Q: The target is a lipocalin-like domain-containing protein from Saprospiraceae.

Target sequence: MNKSIYLFLFMLIGASCKKDTLINNSLIKGKWMVTEAHRDGKKTKMMSGAYFYFDDSIISTNYMGADNQFYYYIDKNNIFEKTHNELLFQTLLDKEQNLIFETKIQNVPFTLKLKKE

Starting minibinder: DDEDDEEDRREAVKELEKIKKEFRSNKINTKEAAKELIKILAKLAKRFGDEDDADDYIEIIEKKEKSGNYRADDEDIWDLLFLLEDIIEKIEDR

The two are predicted to dock like this:
């Protein structure tokens, strides 16, 4: 049995779990703290102390270091930077109400696990 | 010896975590953070000397500082953070 079959089955199960909740501005509004992060699949402490604050149109965050702000919009559970329509995060809200962000920093994939304050 | 190496590693990790915390809380700016990360990198490279990327990066940064034209940016911070985390992890594996 090859790994393509296992990957396909895993994606189907994962897609079913991801369909539990679609995100929107109202659902993510407020402050979220990074509780766990993975750099290229390995646990990392690089994101210790990072936060995200969402209002209706602005993300305030220090995830790249110092505090910064972005205008954003959400399309199909993806968060985009509005000025350049750049994908910032692919997202999932899990069953335990953690917000999961997938992104890249310096072309390195990061997974961030967020918990609402 | 092995005990001194482990203490040096723990001190480097402690300093790294402090610098990250200060940077994220705006207590230090990008230039100050890069300078402190370079100090940690220089200490680790001199003590554990097997990291070609560390030696190359330190040389580049020292040349920039001597010229007086160095301006750290966010890309420098992430390059330093990736390199430091990788070096510390390799020391733990020894």

All structures and binding effects here are computed predictions, not measurements.

What does leucine in place of the binder's Phe23 do?

A: It is predicted to weaken binding, so the starting design remains the running best. Phe23, in helix 1, rests against the target's Gly65. The mutant has no reliable modelled pose, leaving the cause uncertain.

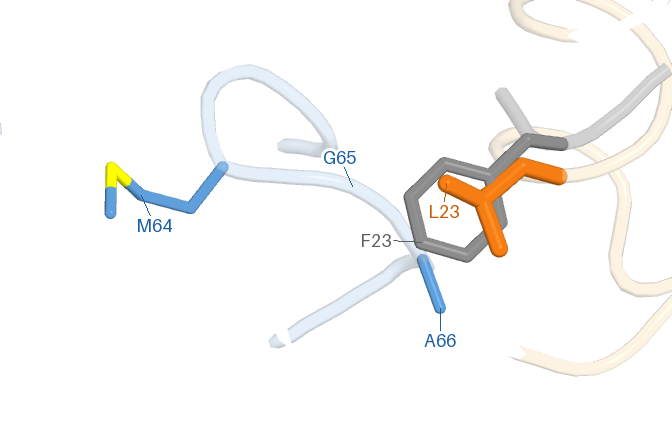
Leucine in place of Phe23 near Gly65, with old side chains gray, new ones orange and target residues blue. The close-ups each come from a single predicted structure, whose polar contacts are dashed; a bond that most other predictions lack is treated as absent in the text.

Q: What about valine in place of Glu17, glycine in place of Asn26 and leucine in place of Trp78?

A: Predicted affinity is much lower, and the changes are dropped. Glu17 only grazes the target, but the loop residue Asn26 hydrogen-bonds to its Asp67. Trp78, in helix 4, lies against the target's Met46, Met47, Met64, Ile105 and Gln106. With no dependable pose, no single loss can be blamed.

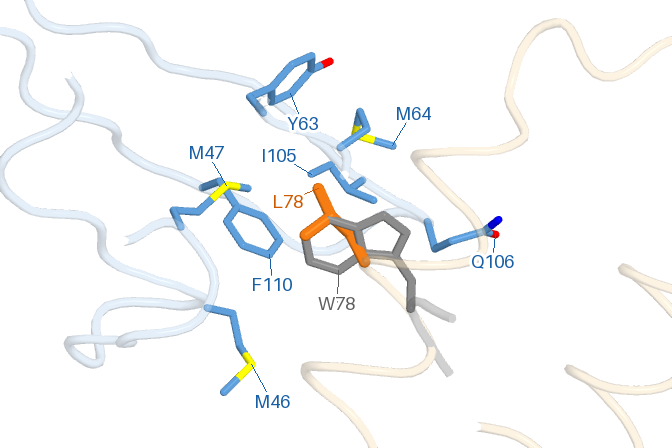
Leucine in place of Trp78, with target Met46, Met64 and Ile105.

Q: And isoleucine in place of Lys20, asparagine in place of Asp74 and aspartate in place of Glu85?

A: Predicted affinity increases greatly, making this the running best. Ile20 trades a hydrogen bond to the target's Lys45 backbone for packing on Met46. Asn74 bonds to the target's Met64 backbone, where aspartate had no steady contact. The shorter Asp85 keeps the salt bridge to Arg39 and the hydrogen bond to Thr44. Any of the three could contribute.

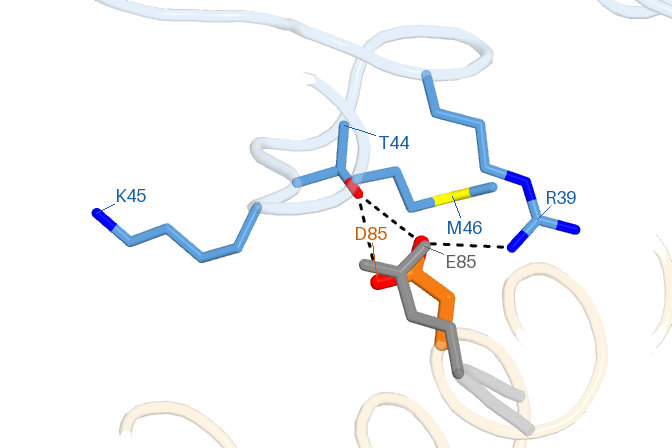
Aspartate in place of Glu85, with target Arg39, Thr44 and Met46.

Q: From there, phenylalanine in place of Arg24?

A: This mutant is far less likely to bind, by the model, so arginine stays. From helix 1, Arg24 hydrogen-bonds to the target's backbone at Met46, Ser48, Asn62 and Tyr63. Phenylalanine merely brushes Asn62 and Asp67, and its ring cannot donate those bonds, which probably explains the loss.

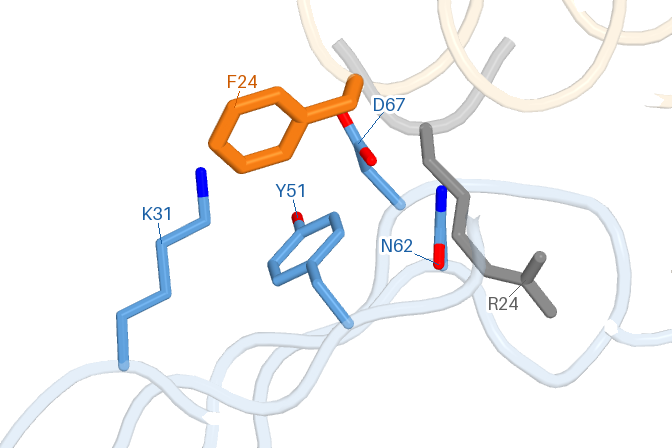
Phenylalanine in place of Arg24 near target Asn62 and Asp67, with the old binder laid onto the new pose.

Q: How does arginine in place of Glu89 fare?

A: It is expected to enhance affinity and joins the running best. Glu89, in helix 4, formed a salt bridge with the target's Lys42. Arginine instead hydrogen-bonds to the backbone of Arg39, Lys42 and Lys43, apparently outweighing the repulsion from nearby Arg39.

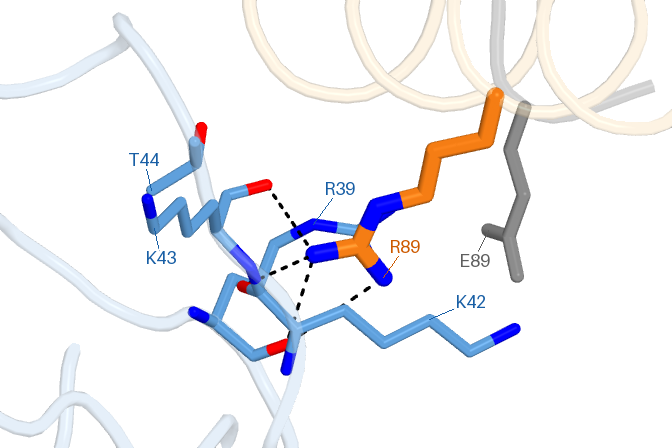
Arginine in place of Glu89, with target Arg39, Lys42 and Lys43.

Q: What of lysine in place of both Arg24 and Asn74, with tyrosine in place of Leu81?

A: Predicted affinity decreases sharply, and none is kept. Lys24 retains the bonds to the target's Met46 and Tyr63 backbone but loses those to the Ser48 and Asn62 backbone. Lys74 hardly reaches Met64, while Tyr81 sits against Met46 as leucine did. The missing hydrogen bonds are plausible causes.

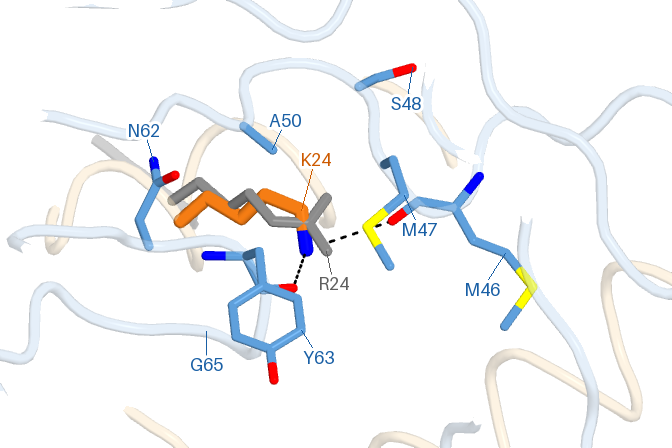
Lysine in place of Arg24, with target Met46, Ser48, Asn62 and Tyr63.

Q: Glutamine in place of Phe23, isoleucine in place of Arg24 and serine in place of Asp85?

A: Together they are predicted to weaken binding greatly and are discarded. The model settles on no clear pose. Chemically, isoleucine cannot reproduce arginine's hydrogen bonds, and serine cannot form a salt bridge with the target's Arg39.

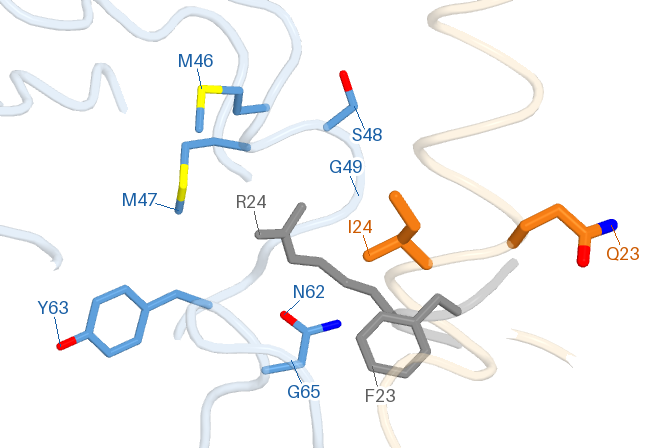
Glutamine in place of Phe23 and isoleucine in place of Arg24 near target Asn62 and Gly65, laid onto the earlier pose.

Q: What happens with only leucine in place of Arg24?

A: Predicted affinity is far lower, so the running best stands. Leucine touches the target's Ala50 and Gly65, and its backbone still bonds to Asn62. That packing seems a poor substitute for arginine's side-chain hydrogen bonds.

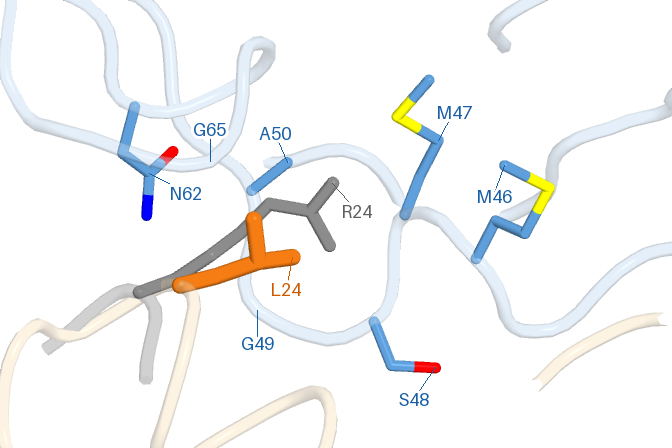
Leucine in place of Arg24, with target Ala50, Asn62 and Gly65.

Q: And that leucine together with asparagine in place of Asp86 and lysine in place of Arg89?

A: The set is expected to reduce affinity greatly and is left behind. No trustworthy pose emerges. Asparagine lacks the charge that paired Asp86 with the target's Arg39, but Leu24 alone already brings a large predicted loss, so the other effects are unclear.

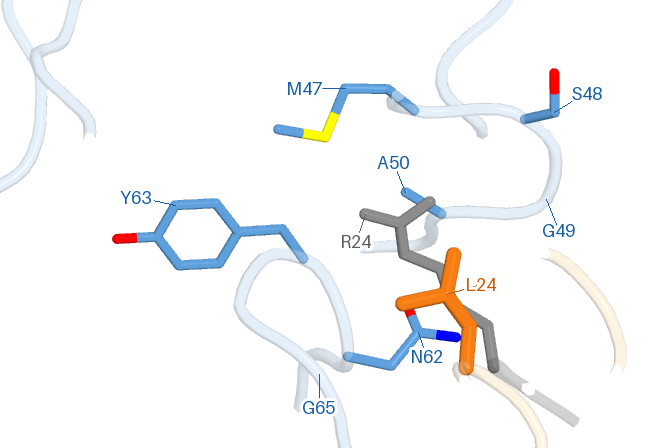
Leucine in place of Arg24, with target Ser48, Asn62 and Tyr63.

Q: What does leucine in place of Phe82 do?

A: Predicted affinity decreases, and phenylalanine stays. Its ring, in helix 4, contacts the target's Arg39, Met46, Gln106, Val108 and Phe110. Leucine reaches only Arg39 and Met46, probably underfilling this largely hydrophobic patch even though the binder's Trp78 now touches Phe110.

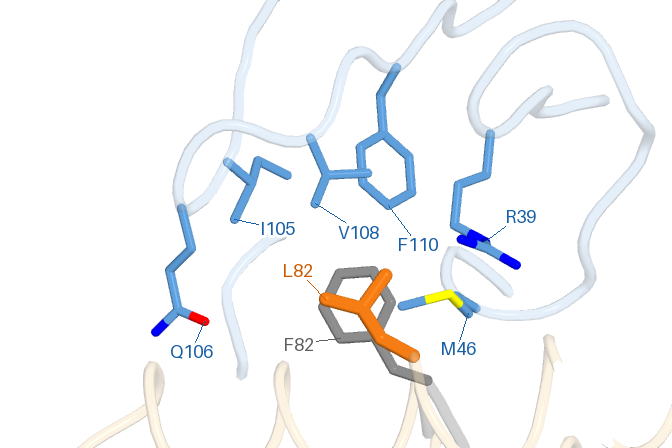
Leucine in place of Phe82, with target Met46, Val108 and Phe110.

Q: What about leucine in place of Phe23 in the present running best?

A: Predicted affinity is about the same, and the change is not adopted. Leucine scarcely meets the target's Gly65, and Arg24 loses its bond to Ser48, but the binder's Ile77 now packs against Gly65. Unlike the starting design, this one tolerates the change, perhaps because it is better anchored elsewhere.

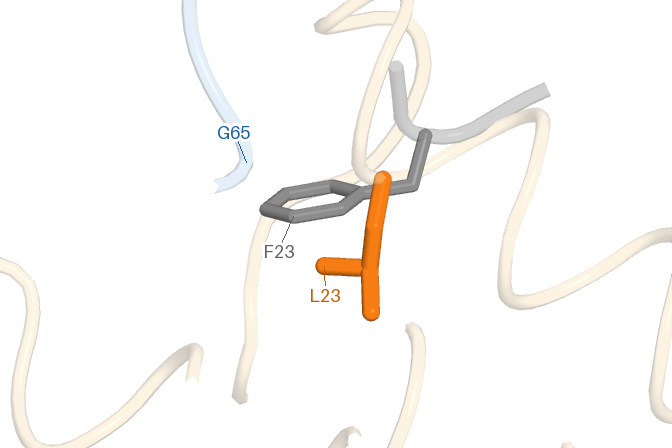
Leucine in place of Phe23, with target Gly65.

Q: Isoleucine in place of Arg24, on its own?

A: By the model, the mutant is much less likely to bind, so Arg24 remains. Isoleucine only leans on the target's Asn62. As with leucine and phenylalanine, a nonpolar side chain apparently cannot satisfy the backbone groups here.

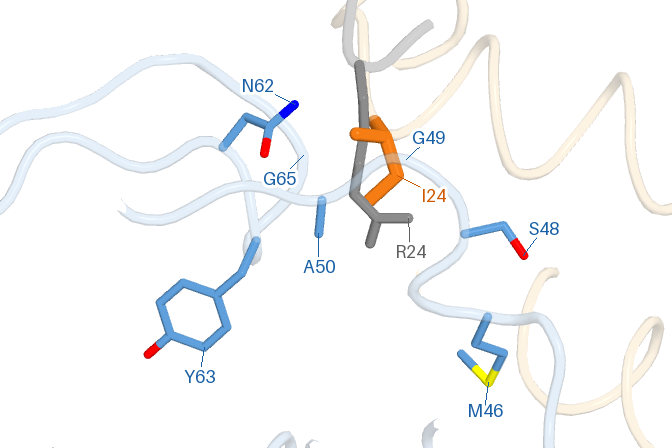
Isoleucine in place of Arg24, with target Ser48, Asn62 and Tyr63.

Q: How about threonine in place of Ile77, leucine in place of Trp78 and phenylalanine in place of Arg89?

A: Predicted affinity hardly moves, and the running best is unchanged. Thr77 picks up the target's Gly65 as Phe23 lets go. Leu78 packs against Met64, Ile105 and Gln106 but loses Met46 and the bond to Met64's backbone. Phe89 swaps hydrogen bonds for packing against Arg39 and Lys42 through Thr44. Gains and losses may cancel.

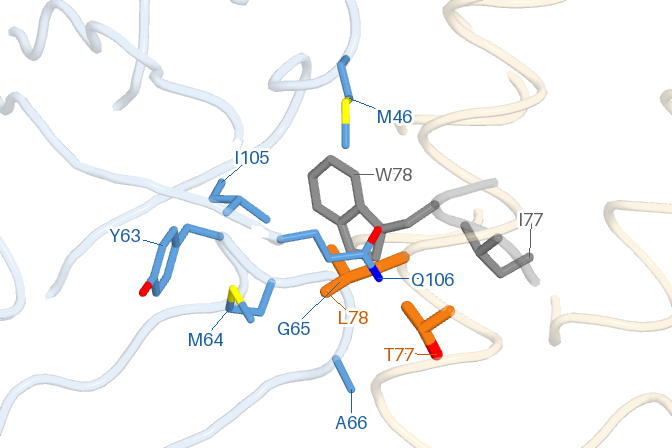
Threonine in place of Ile77 and leucine in place of Trp78, with target Met64, Gly65 and Ile105.

Q: Aspartate in place of Glu17, glycine in place of Lys21 and histidine in place of Asn74?

A: These are expected to reduce affinity and are not kept. Asp17 preserves the salt bridge that Glu17 now makes with the target's Lys45. However, Gly21 gives up most contact with Ser48, and His74 loses the bond to Met64's backbone. Either could matter, as could glycine's tendency to loosen a helix.

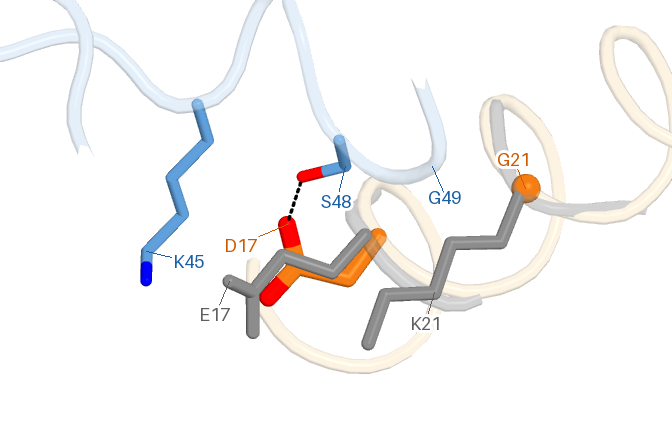
Aspartate in place of Glu17 and glycine in place of Lys21, with target Lys45 and Ser48.

Q: What about lysine in place of both Asn74 and Glu75, with aspartate in place of Leu81?

A: Predicted affinity is much lower, so all three are dropped. Lys74 touches the target's Met64 without hydrogen bonding, and position 75 stays marginal beside Gln106. Asp81 puts a charge against hydrophobic Met46, which is probably unfavorable. The binder's Arg24 also loses its bond to Ser48.

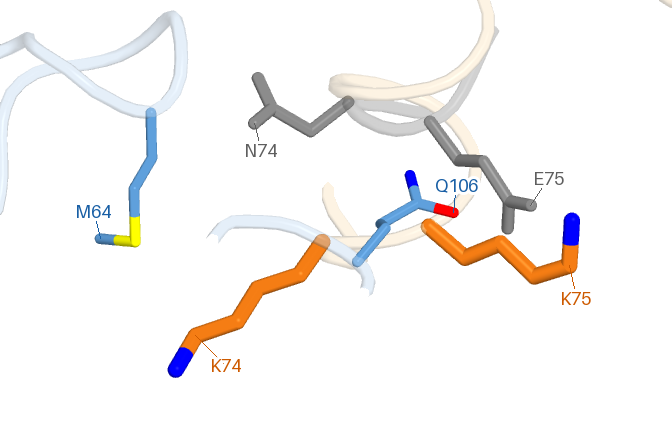
Lysine in place of Asn74 and Glu75 near target Met64 and Gln106, with the old binder laid onto the new pose.

Q: And isoleucine in place of Lys21?

A: It is predicted to strengthen binding and enters the running best. Both side chains pack from helix 1 against the target's Ser48, so the contacts do not explain the gain.

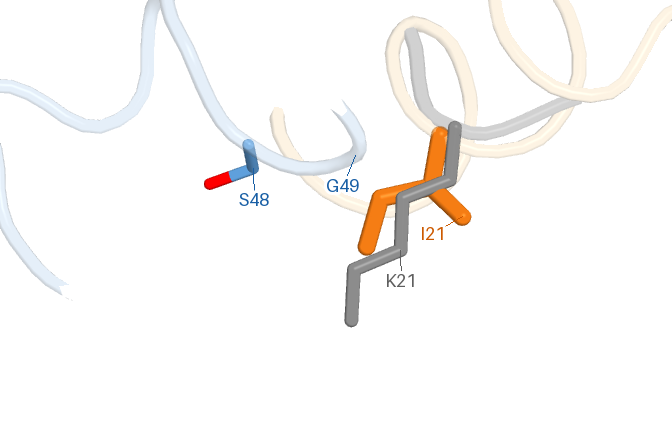
Isoleucine in place of Lys21, with target Ser48 and Gly49.

Q: Serine in place of Ile20, isoleucine in place of Arg89 and arginine in place of Glu92?

A: Predicted affinity is essentially unchanged, and they are not carried forward. Ser20 hydrogen-bonds to the target's Met46 and Ser48 backbone, which may offset the losses. Ile89 only packs on Lys42, Arg92 brings a like charge near that lysine, and the binder's Glu17 and Asn26 lose their bonds to Ser48 and Asp67.

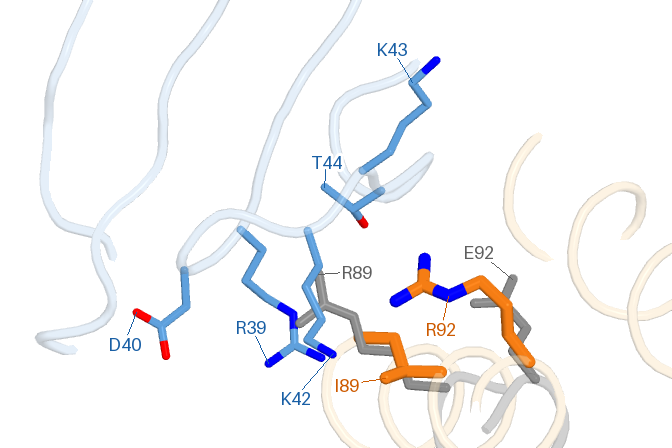
Isoleucine in place of Arg89 and arginine in place of Glu92, with target Arg39 and Lys42.

Q: Which design is best overall?

A: The one carrying Ile20, Ile21, Asn74, Asp85 and Arg89. Its predicted affinity is far higher than the starting design's, and its interface is modelled with confidence.

Final sequence: DDEDDEEDRREAVKELEKIIIEFRSNKINTKEAAKELIKILAKLAKRFGDEDDADDYIEIIEKKEKSGNYRADNEDIWDLLFLLDDIIRKIEDR

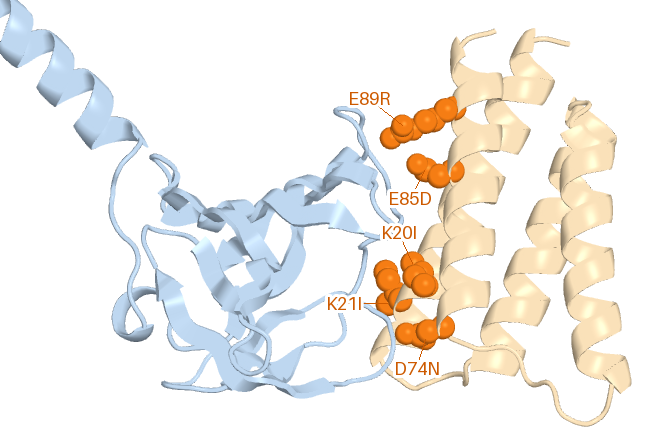
The final complex, with the target pale blue, the binder pale orange and changed side chains as orange spheres.

Q: What does this target want from a binder?

A: The predictions most clearly favor arginine at binder position 24, bonding to the target's loop backbone at Met46, Ser48, Asn62 and Tyr63. They also favor phenylalanine at 82 against Val108 and Phe110, isoleucine over lysine at 21, and arginine over glutamate at 89, though nonpolar residues there are tolerated alongside other changes.

With less direct evidence, they favor asparagine at 74 for the target's Met64 backbone, hydrophobic side chains at 78 and 81 near its methionines, and acids at 17, 85 and 86 facing Lys45 and Arg39. They argue against nonpolar residues at 24, shrinking Phe82 to leucine and, more tentatively, lysine at 74 or a charge against Met46.